A minibinder against glutathione peroxidase

The starting design was a 64-residue minibinder that rested two helices and its opening loop on glutathione peroxidase, at a site made mostly of loops.

Target sequence: MLARLAGIGSALGLLSTTARAMSSRTIYDYSAKDVDGKDVSLSKYKGYAVIIVNVASECGFTKSNYTQLKEVLEKYRDSGLRIAAFPCNQFGGQEPGCELDIKEFVTKKYEFEPDLYGKVEVNGNNAHPLYKFLKEEQGGTITNAIKWNFTKFLVDRDGHVVKRYSPQTQPKDMVKDIETILNGAKV

Starting binder: QFLDDELADYFFIFFLLLEILGIKPSPKQNREIEEEIMEFYKEHPEGITAEQFAKFQEDLIKKL

A model of the two together, with the target as the first chain:
């Protein structure tokens, strides 16, 4: 037995197996500071499908995700899609800049205009309450922790978290689920 | 209903191991680690055994 892998896996597995998403609660009970530091209630998303995604500017996945999230948003914004992007520096230190730098990078380099929030933690004791909720509602494999940059959650028009997507899932591969929600069906 | 987190799990497990070992790579090293893990994943479309991953982790840590 390789003690380093077995020990890590066992501890994470125990934490994961005790957590359950047992709620009809919605994202509308939460608020977050936007990239400009203003408090925003997530109840603003009532009636909209929402992609919630933790992002980073210096990740190997950044170009493909920002390019495709821009395309998906442009295609579905008028049908009721919104994208809430949460910068996070917890994975490889790949979002080191301040909120102004992040905003400039997203808007100028990618011409991408999501609802951009302030930098947050997504794991650990200081995780933002929204992310504690998201992880309870839609867990991961092995553990519910956010595993890397560009983990996505899909939220229906009533604010319920209906699906979680791995970082390697391209935004274009979420389109079928998005269309299902926008057409009033369950995912 | 199946979440495919395999690549993300490799990132998570390796960086958790570094934290447990007290290794804090530079930002440049973190980017190199990400690239190495991605390449290793792509080179094994048949899947990766625990022994293969453990050996890969040992070799990568020696570079740090």
């Amino acid at each position: 037995m390789l003690a380093r892998l077995a020990g890590i896996g066992s501890a994470l597995g125990l934490l994961s197996t005790t957590a359950r998403a047992m709620s009809s609660r919605t994202i509308y009970d939460y608020s977050a500071k936007d990239v400009d530091g203003k408090d925003v209630s997530l109840s603003k998303y009532k009636g909209y499908a929402v992609i919630i995604v933790n992002v980073a500017s210096e990740c190997g996945f950044t170009k493909s995700n920002y390019t495709q999230l821009k395309e998906v948003l442009e295609k579905y914004r008028d049908s009721g899609l919104r994208i809430a992007a949460f910068p996070c520096n917890q994975f490889g230190g790949q979002e080191p800049g301040c909120e102004l730098d992040i905003k400039e990078f997203v808007t100028k380099k990618y011409e991408f205009e999501p609802d951009l929030y302030g930098k947050v933690e997504v794991n650990g004791n200081n995780a933002h309450p929204l992310y504690k909720f998201l992880k309870e509602e839609q867990g991961g494999t092995i553990t519910n922790a956010i595993k890397w940059n560009f983990t996505k959650f899909l939220v229906d028009r009533d604010g319920h978290v209906v699906k979680r997507y791995s970082p390697q899932t391209q935004p274009k591969d979420m389109v079928k689920d998005i269309e299902t929600i926008l057409n009033g069906a369950k995912v | 209903q199946f979440l495919d987190d395999e690549l993300a799990d490799y990132f998570f497990i390796f960086f958790l191991l570094l934290e447990i070992l007290g290794i804090k790579p530079s930002p440049k090293q973190n980017r190199e680690i990400e690239e190495e893990i991605m390449e290793f994943y792509k080179e094994h479309p048949e899947g990766i055994t625990a022994e293969q991953f453990a050996k890969f982790q040992e070799d990568l840590i020696k570079k740090l």

All structures and binding outcomes here were predictions, untested by experiment.

On the binder's first helix, Asp9 formed a salt bridge with target Lys147, while Phe11 and Phe15 leaned against target Trp148. From the second helix, Glu34 hydrogen-bonded to target Gln94, Trp148 and the Gly60 backbone. Each new design was made from the best so far, the parent, and compared with it.

1. The first design paired p.Leu3Phe with p.Phe15Val. Binder Leu3, in the opening loop, had touched target Gly140, Arg164, Tyr165 and Ser166, and Phe15 had met target Trp148. Predicted engagement with the target faded. No reliable pose emerged, and neither mutation could be blamed individually.

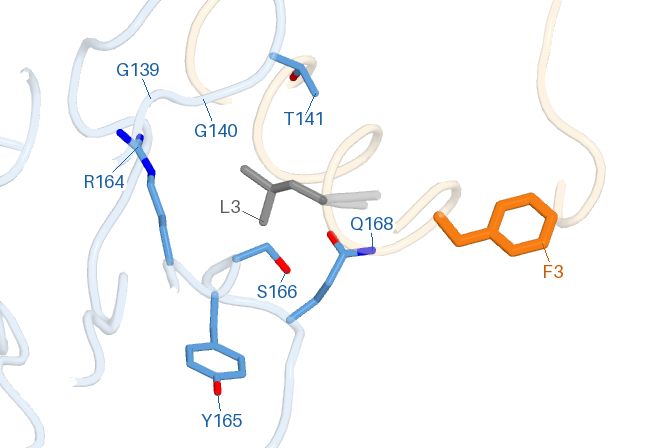
The p.Leu3Phe mutation on the parent's pose near target Gly140, Arg164 and Tyr165, with the old side chain gray, the new one orange and target residues blue. Dashes in these pictures mark polar contacts in a single prediction; the text counts only contacts that most of the models share.

2. Next came p.Asn30Tyr on the second helix, where asparagine had hydrogen-bonded to the backbone of target Gly92. With it adopted, the target was predicted to be held far more tightly, and this became the parent. Tyrosine lay against target Gly92 and Trp148, suggesting that a broad ring was worth more here than the hydrogen bond. The pose also shifted: binder Glu6, Asp9 and Pro27 gained contacts, while Phe11 left target Phe61.

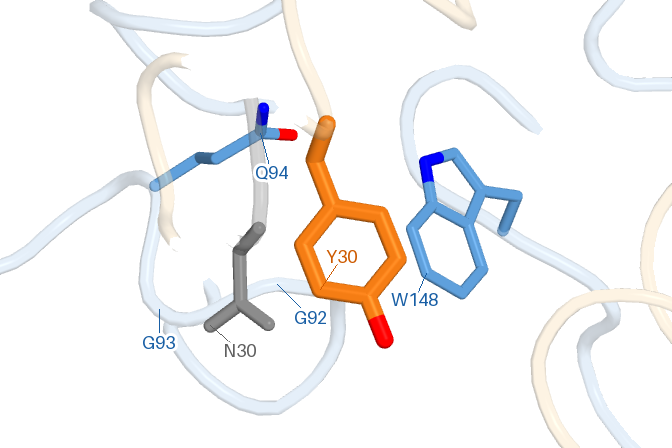
The p.Asn30Tyr mutation beside target Gly92, Gln94 and Trp148.

3. The mutation p.Phe11Leu replaced a first-helix ring that now had no consistent partner on the target. It amounted to a large downgrade in predicted binding. The binder could not be placed with confidence, and the contacts did not explain why.

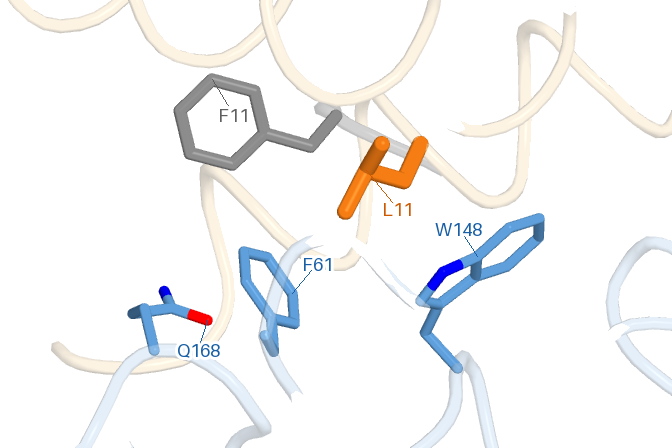
The p.Phe11Leu mutation near target Phe61, Trp148 and Gln168.

4. On the second helix, p.Pro27Tyr changed a residue whose backbone had hydrogen-bonded to target Gln94. With this mutation, modelled binding weakened sharply. Tyrosine found a hydrogen bond to target Glu58, but binder Glu34 and Ile37 lost their packing against target Trp148 and Phe61, respectively. The new contact probably came at the expense of the helix's seating.

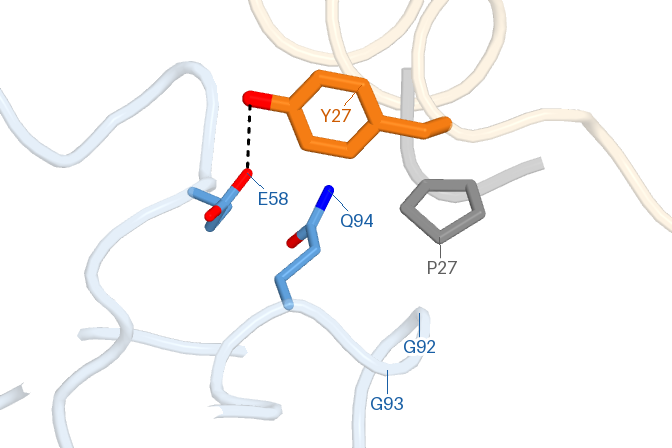
The p.Pro27Tyr mutation with target Glu58 and Gln94.

5. Back on the first helix, p.Phe12Tyr added a hydroxyl to a ring that had rested on target Lys147. Given this mutation, the binder was expected to bind better, and it became the parent. Tyr12 kept that contact and also reached target Phe91 and Trp148. A ring with a polar tip plausibly suited this partly aromatic, partly charged patch.

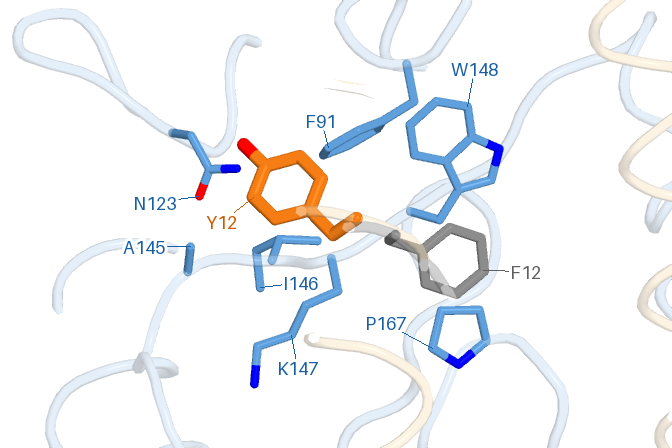
The p.Phe12Tyr mutation among target Phe91, Lys147 and Trp148.

6. This design combined p.Leu3Met and p.Tyr12Asp. Binder Leu3 had only grazed target Thr141, whereas Tyr12 had covered target Phe91, Lys147 and Trp148. Predicted engagement fell steeply, leaving no trustworthy pose. Trading the ring for a small charged group was the likelier cause, though the mutations were not separated.

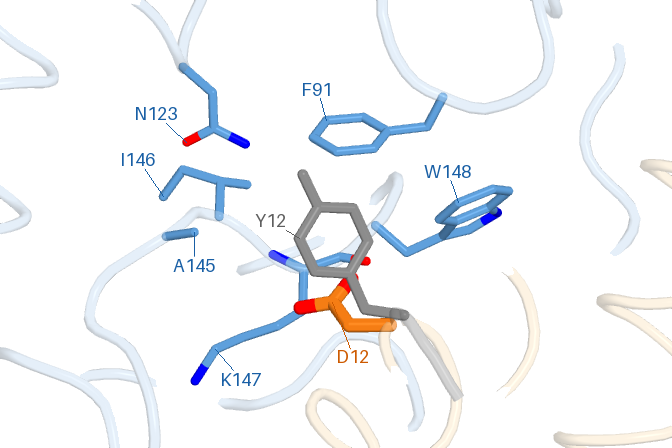
The p.Tyr12Asp mutation on the parent's pose, with target Phe91, Lys147 and Trp148.

7. Then p.Glu34Leu altered the second-helix glutamate, which had packed against target Cys59 through Phe61 and hydrogen-bonded to Gly60, Gln94 and Trp148. With leucine adopted, the predicted hold on the target was far weaker. No dependable pose remained, probably because a hydrocarbon side chain could supply none of those bonds.

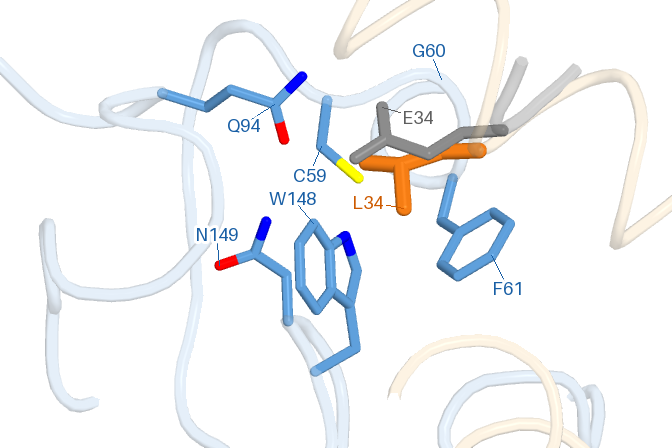
The p.Glu34Leu mutation on the parent's pose, with target Gly60, Gln94 and Trp148.

8. The mutation p.Asp9Gly removed a first-helix side chain that had paired with target Lys147 and hydrogen-bonded to target Thr143 and the Ile142 backbone. This was a major downgrade in computed binding, with no settled pose. The lost polar contacts probably mattered, and flexible glycine may also have loosened the helix.

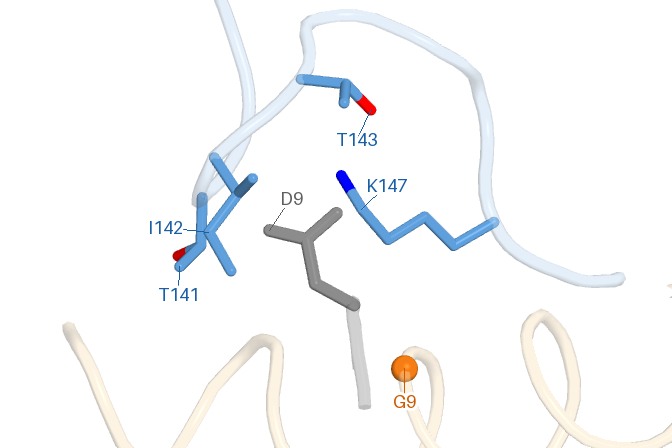
The p.Asp9Gly mutation beside target Ile142, Thr143 and Lys147.

9. In the opening loop, p.Glu6Asp shortened a residue that had lain against target Thr141 and Ile142. With it, predicted binding weakened greatly, and the binder's placement became uncertain. Since the charge was unchanged, reach or local backbone preference may have made the difference.

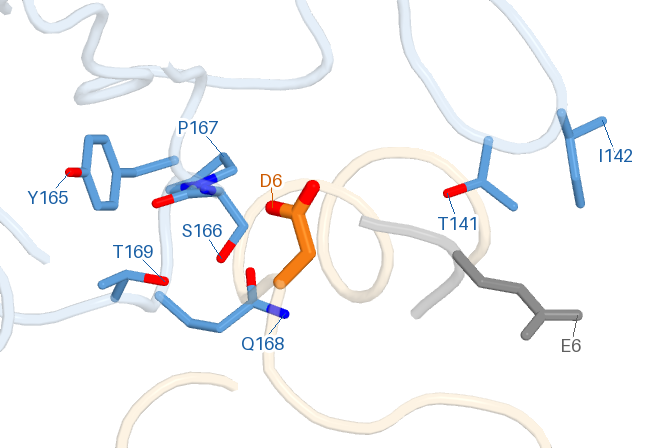
The p.Glu6Asp mutation on the parent's pose, near target Thr141 and Ile142.

10. Two second-helix mutations came together, p.Tyr30Met and p.Glu34Gln. The tyrosine had covered target Gly92 and Trp148, and the glutamate had bonded to target Gly60, Gln94 and Trp148. Given both, the binder was expected to bind far worse. It found no convincing pose, perhaps through loss of the ring, the charge or both.

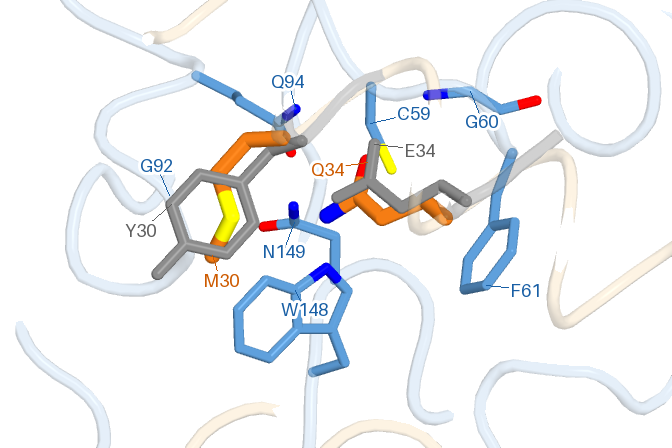
The p.Tyr30Met and p.Glu34Gln mutations on the parent's pose, with target Gly60, Gly92 and Trp148.

11. Here p.Phe11Leu returned, now in the parent carrying Tyr12, where Phe11 still lacked a steady target contact. Predicted engagement dropped sharply, again without a reliable pose. The ring may have supported the binder's own packing, although the contacts could not show that.

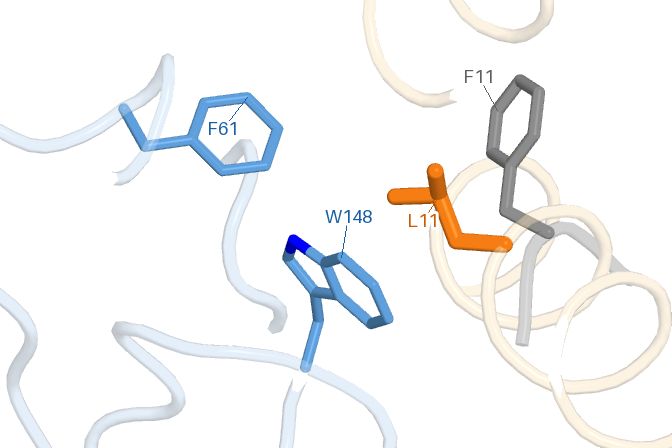
The p.Phe11Leu mutation beside target Phe61 and Trp148.

12. With p.Glu34Ser, a short polar side chain replaced the glutamate that had linked target Gly60, Gln94 and Trp148. The target was predicted to be held far more weakly. Serine still bonded to the target's Gly60 backbone and touched Phe61, but was apparently too short to reach Gln94 and Trp148.

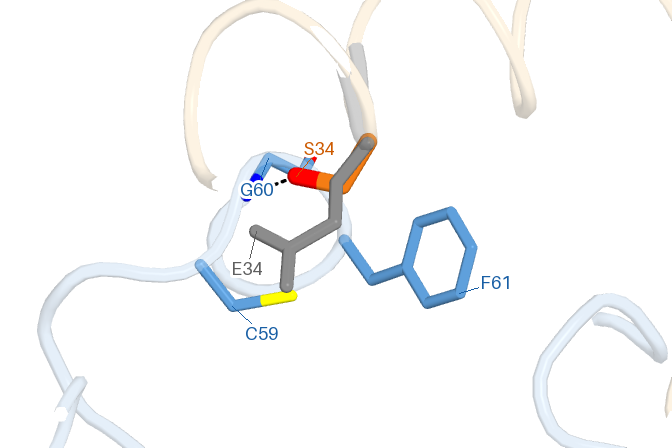
The p.Glu34Ser mutation, with the parent laid onto the new pose, near target Cys59, Gly60 and Phe61.

13. The pair p.Asp9Asn and p.Glu34Thr neutralized an acid on each helix. Asp9 had formed the salt bridge to target Lys147, and Glu34 the hydrogen bonds around target Trp148. The result was a severe downgrade in predicted binding, with no credible pose. Disturbing either polar anchor could have been responsible.

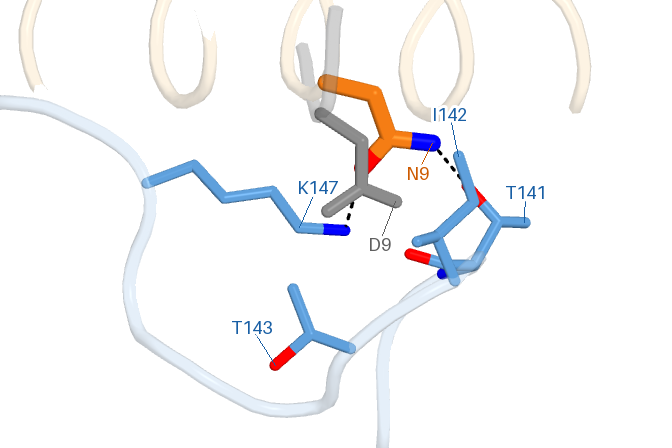
The p.Asp9Asn mutation with target Ile142, Thr143 and Lys147.

14. Another design joined p.Tyr12Asn to p.Arg31Gln. Tyr12 had lain on target Phe91, Lys147 and Trp148, and second-helix Arg31 on target Cys59. With these, modelled binding weakened greatly and no clear pose emerged. This fitted a need for a ring at position 12, though losing arginine may have contributed.

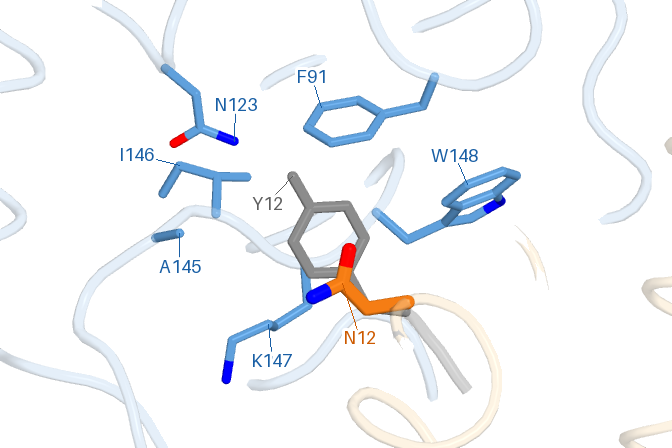
The p.Tyr12Asn mutation among target Phe91, Lys147 and Trp148.

15. On the first helix, p.Phe11Leu was combined with p.Phe15Met, one turn away. Phe11 had lacked a steady contact, while Phe15 had touched target Trp148. Given both, the binder was expected to bind better, and the pair was kept. Leu11 packed against target Phe61 and Trp148, and Met15 against target Phe91 and Trp148. Binder Leu7, Ala8 and Asp9 gained contacts as Asp4 and Asp5 lost some. Flexible methionine may have let leucine settle where it could not beside phenylalanine, but p.Phe15Met was never tried alone.

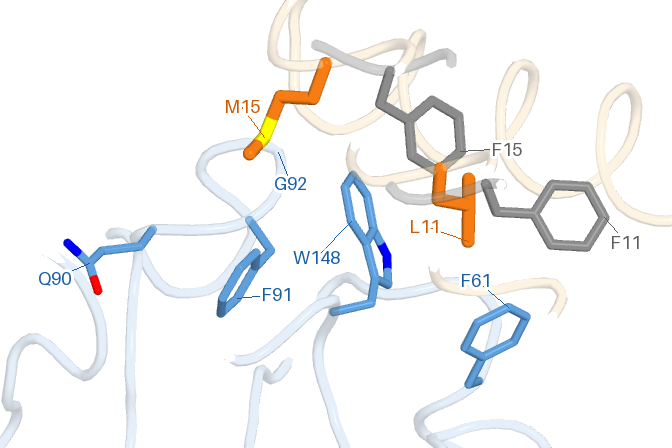
The p.Phe11Leu and p.Phe15Met mutations with target Phe61, Phe91 and Trp148.

That design was the best overall, carrying p.Phe11Leu, p.Phe12Tyr, p.Phe15Met and p.Asn30Tyr. Its interface was modelled with confidence, and its predicted binding was far better than at the start.

Final binder: QFLDDELADYLYIFMLLLEILGIKPSPKQYREIEEEIMEFYKEHPEGITAEQFAKFQEDLIKKL

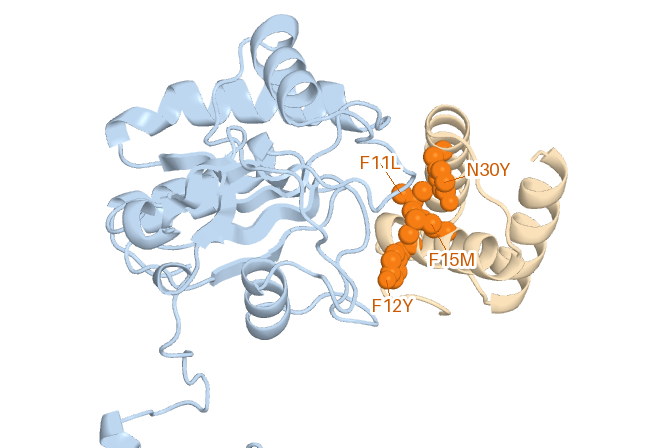
The final complex, with the target pale blue, the binder pale orange and side chains that differ from the start as orange spheres.

So what did this target want? The predictions favored surrounding its Trp148 and nearby Phe61 and Phe91 with aromatic and hydrophobic side chains: tyrosines at binder positions 12 and 30, and leucine at 11 together with methionine at 15. They also favored two acidic anchors, binder Asp9 facing target Lys147 and binder Glu34 spanning target Gly60, Gln94 and Trp148. They disfavored replacing those acids, shortening binder Glu6, swapping Pro27 for tyrosine, introducing Leu11 beside Phe15, and combinations that put a small polar residue at position 12.